# A nanobody against an ArsR/SmtB family transcription factor

The starting design is a nanobody that sits mainly against the helices of an ArsR/SmtB family transcription factor from Pseudonocardiaceae. All structures and binding effects described here are computed, not measured.

Target sequence: MHDAMLAPERAIMTGMDAMRDDLLNRTDVFKALSDPVRLDLLVRIAAVDEISCTDLVADADVTASTVSYHVKILKAAELVAVRKQGRNYHYAAKPAALIEIAALLNLLATTKPARRTKHAA

Starting nanobody: QVQLQESGGGLVQAGGSLRLSCAASGRTDSIKAMGWFRKAPGKEREFVAAIDLRNGDAYYADSVKGRFAFSRDNAKNTVYLQMNSLKPEDTAVYYCVALSIEPVGRRSAELLVYWGQGTQVTVSS

Structure prediction before any mutation:
Amino acid sequence: MHDAMLAPERAIMTGMDAMRDDLLNRTDVFKALSDPVRLDLLVRIAAVDEISCTDLVADADVTASTVSYHVKILKAAELVAVRKQGRNYHYAAKPAALIEIAALLNLLATTKPARRTKHAA
Amino acid sequence: QVQLQESGGGLVQAGGSLRLSCAASGRTDSIKAMGWFRKAPGKEREFVAAIDLRNGDAYYADSVKGRFAFSRDNAKNTVYLQMNSLKPEDTAVYYCVALSIEPVGRRSAELLVYWGQGTQVTVSS
């Protein structure tokens, strides 16, 4: 019986179906990342351990209300955490949420035939 | 550059436990998260779990919630995945993954994904 001869197409389709389902479960993340101002804010937040709203406003040269609007969307997508300390807001990226998407995209970009050419004897 | 070394895989009976380790070395100060993917025979790699290295918050795929748990050695750039109540469908090569984020100028960051070599976990029925 030559299972290996029939498996490649089904294995490829099964693998792509599972990867597609993982990516589709993250469309809220892709929507959150689709705005250039919001993406810029996420990058600035992710570049440090934590940043105050005041520092982010000054650094990104946007209004506090603009920051609040975009951070609310990033928080809803679980890309940032918001910590209130007194009257001050502090923001931190949630890299554990980011690694899933980043690794899935990395796998899509690096999938090559050579990685699939080995056959068990 | 970052290197990841997995260990702790092996053969175990269904219902048993294993603890996977992943140690990061090299330029580790920009690593923000570490996690695990797995590849079962005939499947592509799928997400298992990830942990924020600063605060320890963890995220798990639904298929492993309640059975798998992260822990972390405080100073060694090493994360552990405790795998309990193992099932035959958990059989896979488990790959450590790390996410590095470094700013590049004002408006961009270098986002790099590093992969380990994989460690085999086999759960017999």

Numbering runs sequentially along each chain, without an antibody scheme. The binder's framework residues F37, F47 and W115 and its three CDR loops together cover the target's stretch from P95 to L107. CDR2 also reaches target D49, while CDR3 extends to target R44, A46 and A47.

Each candidate carries replacements in the binder and is compared with the working design, the best one so far.

## What do P to A at position 103 and A to V at position 109 do?

The modelled interaction gets stronger, and this becomes the working design. Both replacements lie in CDR3. Binder A103 rests on target A47, as the proline did. At position 109, alanine only grazed target V43, whereas valine reaches V43, A46 and A47. Better filling of this nonpolar patch probably helps, though neither replacement is tested alone.

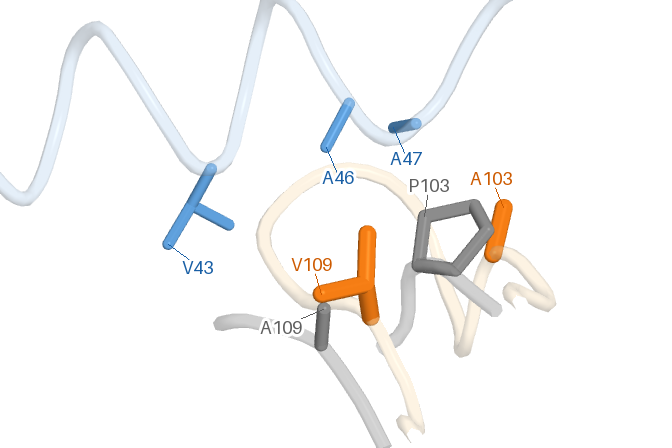
P to A at position 103 and A to V at position 109 are shown near target V43, A46 and A47, with old side chains gray, new ones orange and target residues blue. In every panel, a dashed line is a polar contact in that particular model; only those that persist from model to model count as bonds in the text.

## What follows from A to N at position 33 and S to K at position 108?

The pair is predicted to destabilize the complex greatly and is dropped. No reliable pose emerges. In the working design, A33 of CDR1 sits against target P95 and I99, and S108 of CDR3 brushes target V43. A larger, polar side chain may fit poorly at either nonpolar spot.

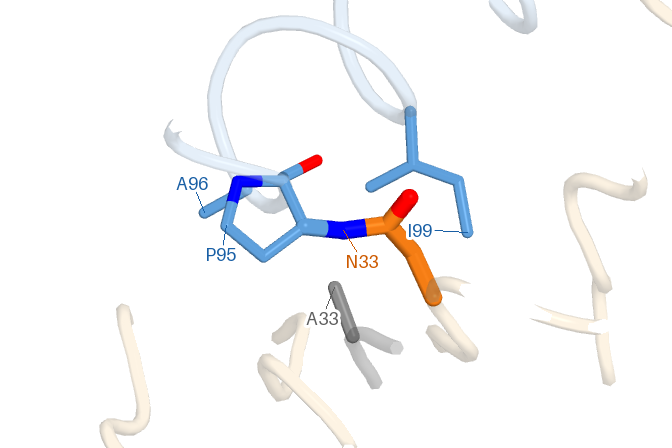
A to N at position 33 is shown near target P95, A96 and I99.

## How does the binder fare with M to W at position 34 and V to N at position 113?

Its modelled interaction becomes much weaker, so the working design stands. The candidate cannot be placed with confidence. M34 of CDR1 hardly meets target I99 and usually points into a nanobody's core, which tryptophan could crowd. V113 of CDR3 lies on target A102 and A103, whose methyl groups offer asparagine no hydrogen bonds.

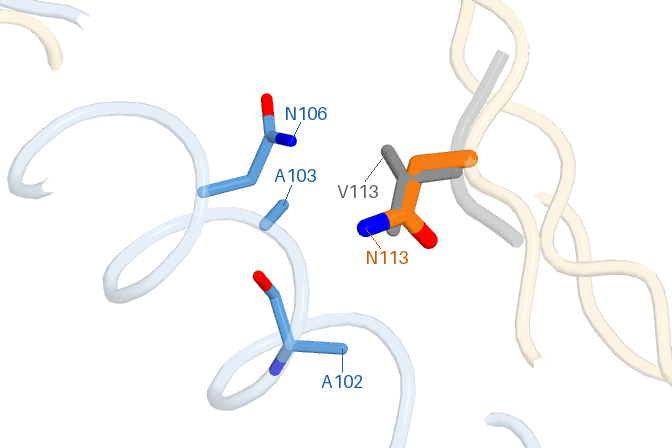
V to N at position 113 is laid onto the earlier design's pose, near target A102, A103 and N106.

## What comes of G to S at position 56 and S to G at position 108?

The modelled interaction is essentially unchanged, and neither replacement is kept. Position 56, in CDR2, has no lasting contact with either residue. Glycine at 108 skims target V43 and A47, much as serine skimmed V43. Both sites appear peripheral.

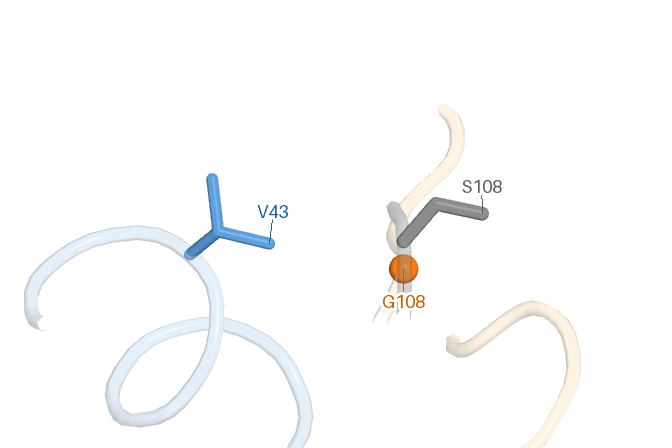
S to G at position 108 is shown near target V43.

## What about R to F at position 54, Y to F at position 59 and R to Y at position 107?

Together they are predicted to destabilize the complex and are set aside. In CDR2, F54 lies against target D49 but lacks arginine's hydrogen bond to that residue's backbone. F59 still touches target A96 but loses tyrosine's hydrogen bond to target K94.

In CDR3, Y107 removes a positive charge from beside target R44 without forming a steady contact, and binder V109 loses target A46. These losses may outweigh the relief from repulsion.

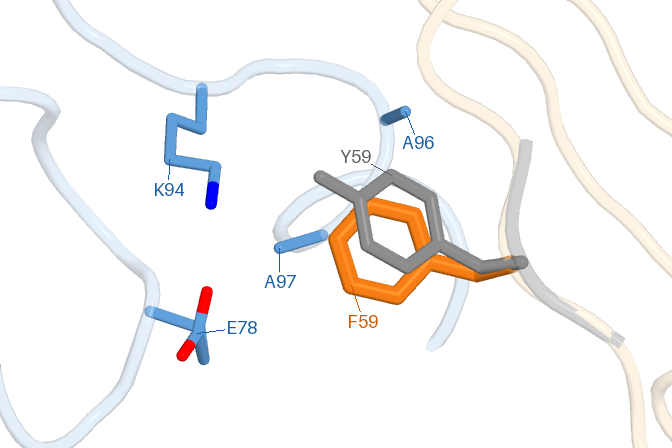
Y to F at position 59 is shown near target E78, K94, A96 and A97.

## What happens with N to D at position 55 and E to K at position 102?

The modelled interaction strengthens, and both are carried forward. N55 of CDR2 had no steady partner, but D55 forms a salt bridge with target K94. Position 102, in CDR3, makes no steady contact before or after.

Nearby, binder D57 also pairs with K94, and binder R54 trades its hydrogen bond to target D49 for a salt bridge with E50 and contact with A92. Binder K32 loses a salt bridge to D49, and binder A50 leaves target A96. The new charge pairing plausibly explains the net gain.

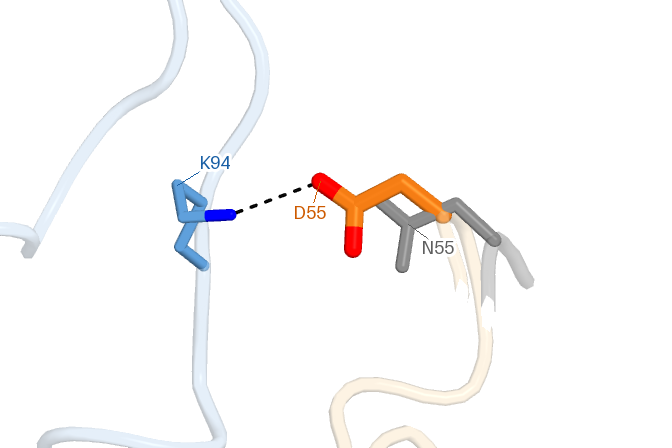
N to D at position 55 is shown near target K94.

## What is the effect of I to V at position 51 and L to V at position 99?

A large destabilization of the complex is predicted, and the candidate, which has no dependable pose, is discarded. L99 of CDR3 normally meets target L98 and I99, and the shorter valine may not reach them. I51 of CDR2 scarcely touches target A96, but shortening it could disturb the loop's support.

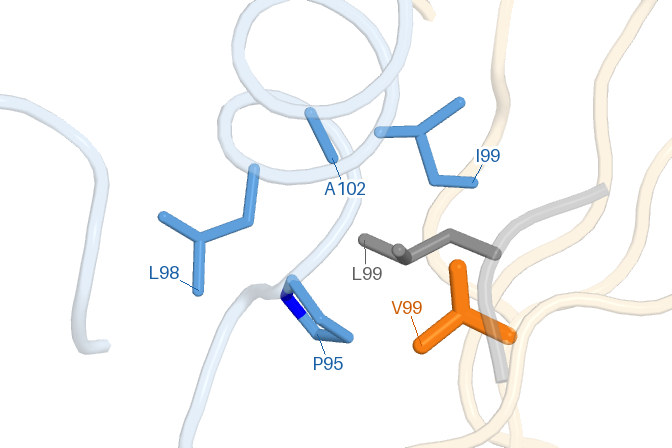
L to V at position 99 is shown near target P95, L98, I99 and A102.

## Where do Y to L at position 59 and V to L at position 113 lead?

They are predicted to stabilize the complex and enter the working design. Binder Y59 had been touching target A96 and hydrogen bonding to target E78. Leucine gives up E78 and lies on A96 and A97. Binder A50 regains A96, while binder R54 loses target A92.

L113 keeps valine's partners, target A102, A103 and N106. Leucine may fit these alanine-rich surfaces more snugly, at one site or both.

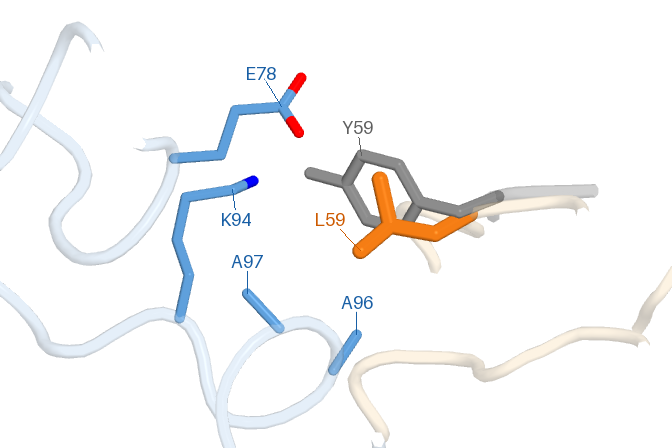
Y to L at position 59 is shown near target E78, K94, A96 and A97.

## What do I to L at position 51 and D to E at position 52 bring?

The modelled interaction weakens sharply, and the working design is retained. In CDR2, L51 loses isoleucine's faint contact with target A96, while E52 stays on target P95. Binder L59 slips off target A97, and binder L113 off target A102. Such modest contact changes do not readily explain so large an effect.

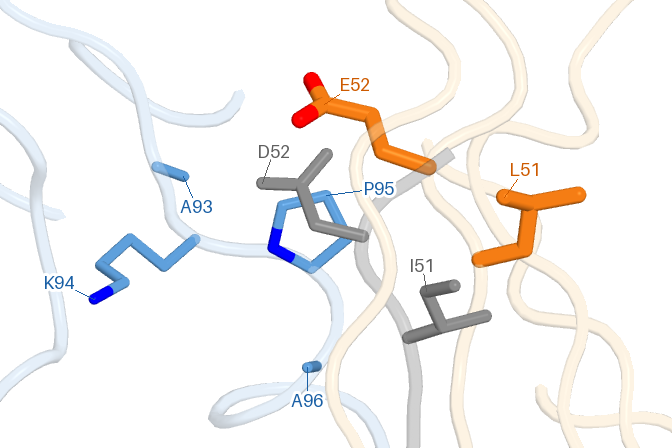
D to E at position 52 and I to L at position 51 are shown near target A93, K94, P95 and A96.

## How do V to R at position 104, R to K at position 106 and R to Q at position 107 play out?

These CDR3 replacements make the modelled interaction stronger, and all are kept. Position 104 has no steady contact either way. K106 forms a salt bridge with target D59, which arginine did not. Q107 stays against target R44 but exchanges like-charge repulsion for a hydrogen bond. Unlike the earlier tyrosine, glutamine both removes the charge and engages R44, which may contribute to the gain.

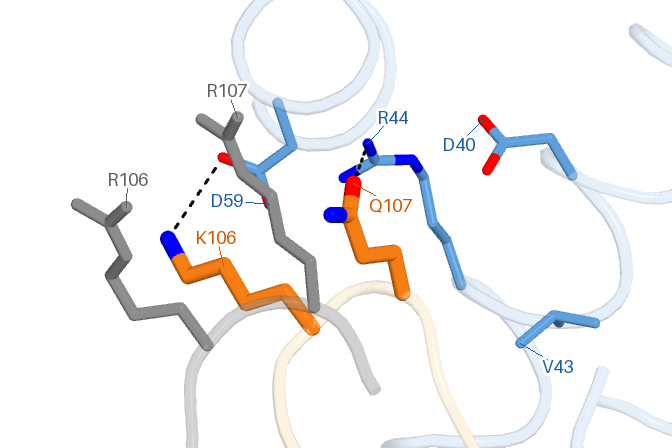
R to Q at position 107 and R to K at position 106 are shown near target D40, V43, R44 and D59.

## What results from L to P at position 59 and L to S at position 112?

The pair is predicted to stabilize the complex, giving a new working design. Binder P59 keeps target A96 but lets go of A97. Position 112, in CDR3, has no steady contact as leucine or serine. The contacts do not explain the improvement.

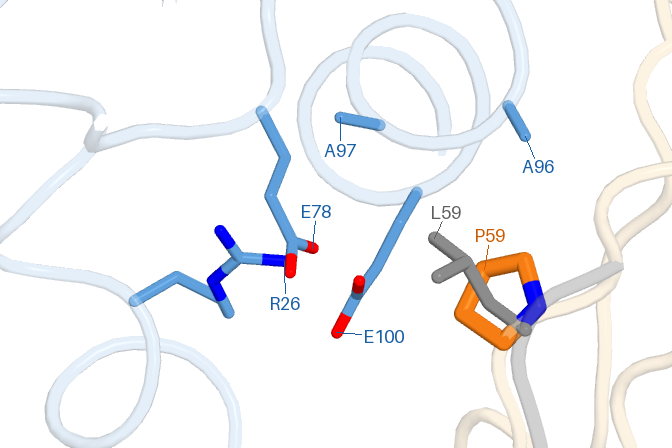
L to P at position 59 is shown near target R26, E78, A96, A97 and E100.

## What changes with S to A at position 108 and V to P at position 109?

The modelled interaction gets weaker, so both are left behind. A108 loses serine's light touch on target V43 and A47. P109 holds only A47, where valine also covered V43 and A46. Binder A103 leaves target A47, K106 loses its salt bridge to target D59, and Q107 no longer packs against target R44. Proline's constrained backbone may reshape this part of CDR3.

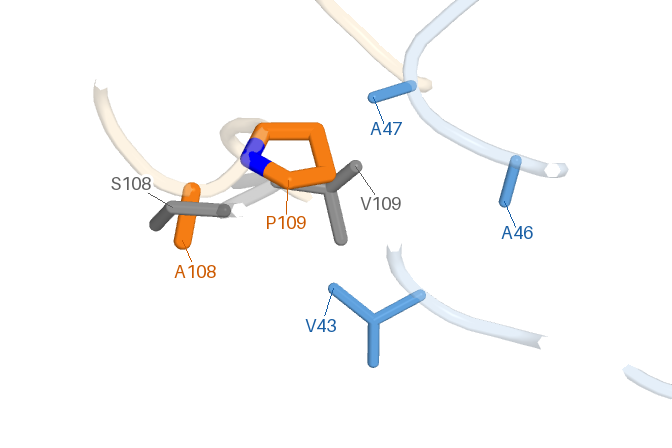
V to P at position 109 and S to A at position 108 are shown near target V43, A46 and A47.

## What do I to E at position 51 and A to Q at position 103 do?

They are predicted to destabilize the complex severely and are not adopted. E51 grazes target A96 as isoleucine did, but puts a charge at a normally buried site. Binder Q103 still meets target A47, yet K106 loses its salt bridge to target D59 and V109 loses target A46. The longer glutamine may displace CDR3.

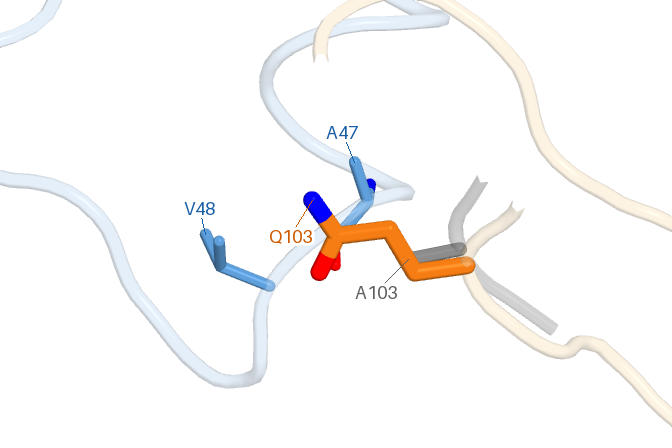
A to Q at position 103 is shown near target A47 and V48.

## What follows G to S at position 35, D to Y at position 52 and V to T at position 109?

The modelled interaction is far weaker, and the working design stays. No trustworthy pose is found, so any cause is tentative. Serine adds bulk where G35 of CDR1 just reaches target I99. Tyrosine may crowd target P95, where binder D52 rests. Threonine brings a hydroxyl to valine's nonpolar partners, target V43, A46 and A47.

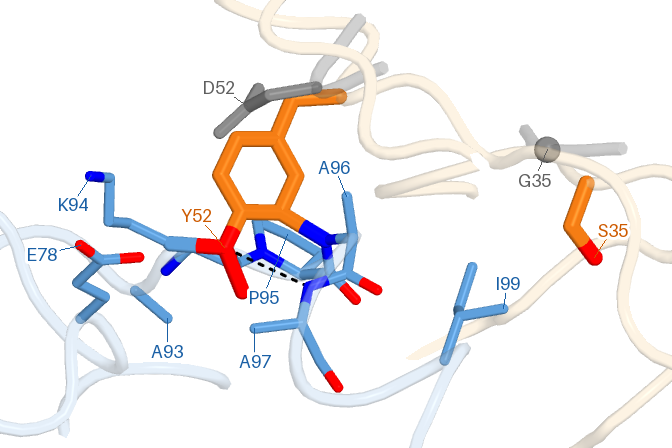
D to Y at position 52 and G to S at position 35 are shown near target residues including K94, P95, A96 and I99.

## What comes of D to Y at position 55 and P to F at position 59?

A much less stable complex is predicted, and the candidate is dropped. Binder D55, by now only brushing target K94, gives way to a tyrosine lying on target A81, A92 and K94. F59 adds target E78 to proline's contact with A96.

Binder A33 gains target A96 and I101 gains P95, but binder D52 leaves P95 and E44 leaves target M19. The rings may shift the binder, and the lost negative charge near K94 may also matter.

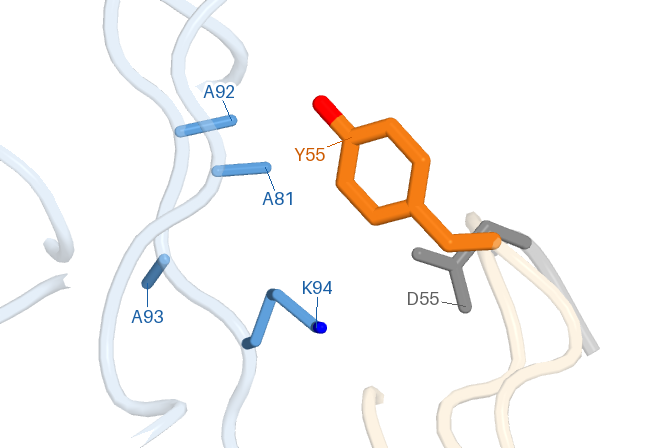
D to Y at position 55 is shown near target A81, A92, A93 and K94.

## The final design and what the target wants

The best design is the one reached with L to P at position 59 and L to S at position 112. Its modelled interaction is much stronger than the starting design's, and its interface is predicted with confidence.

Final nanobody: QVQLQESGGGLVQAGGSLRLSCAASGRTDSIKAMGWFRKAPGKEREFVAAIDLRDGDAPYADSVKGRFAFSRDNAKNTVYLQMNSLKPEDTAVYYCVALSIKARGKQSVELSLYWGQGTQVTVSS

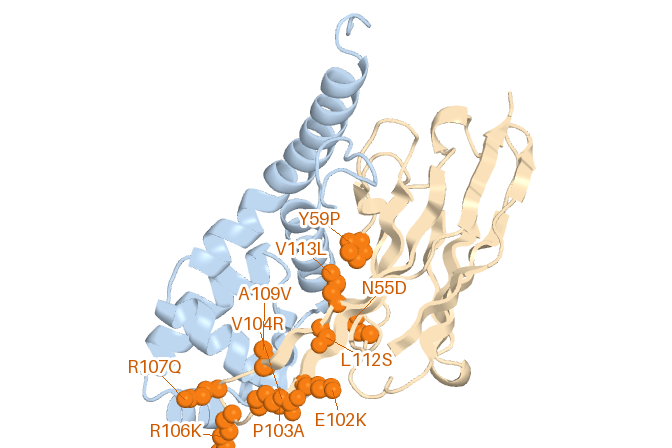
The final complex is shown with the target pale blue, the binder pale orange and side chains that differ from the start as orange spheres.

The predictions favor nonpolar coverage of the target's helix from P95 to L107. Binder A33, F37, V97, L99, L113 and W115 supply it, with leucine or proline preferred to an aromatic ring at position 59. On the patch of target V43, A46 and A47, they favor valine at binder position 109 beside a small residue at 103.

Around these surfaces, they favor matched polar partners. Binder D57 pairs with target K94, with D55 nearby. Binder R54 pairs with target E50, K106 with target D59, and neutral Q107 with target R44.

Because replacements come in groups, individual credit remains uncertain. Still, the predictions argue against changing binder I51 or D52, shortening L99, enlarging positions 33 to 35, or putting polar side chains at 109 and 113.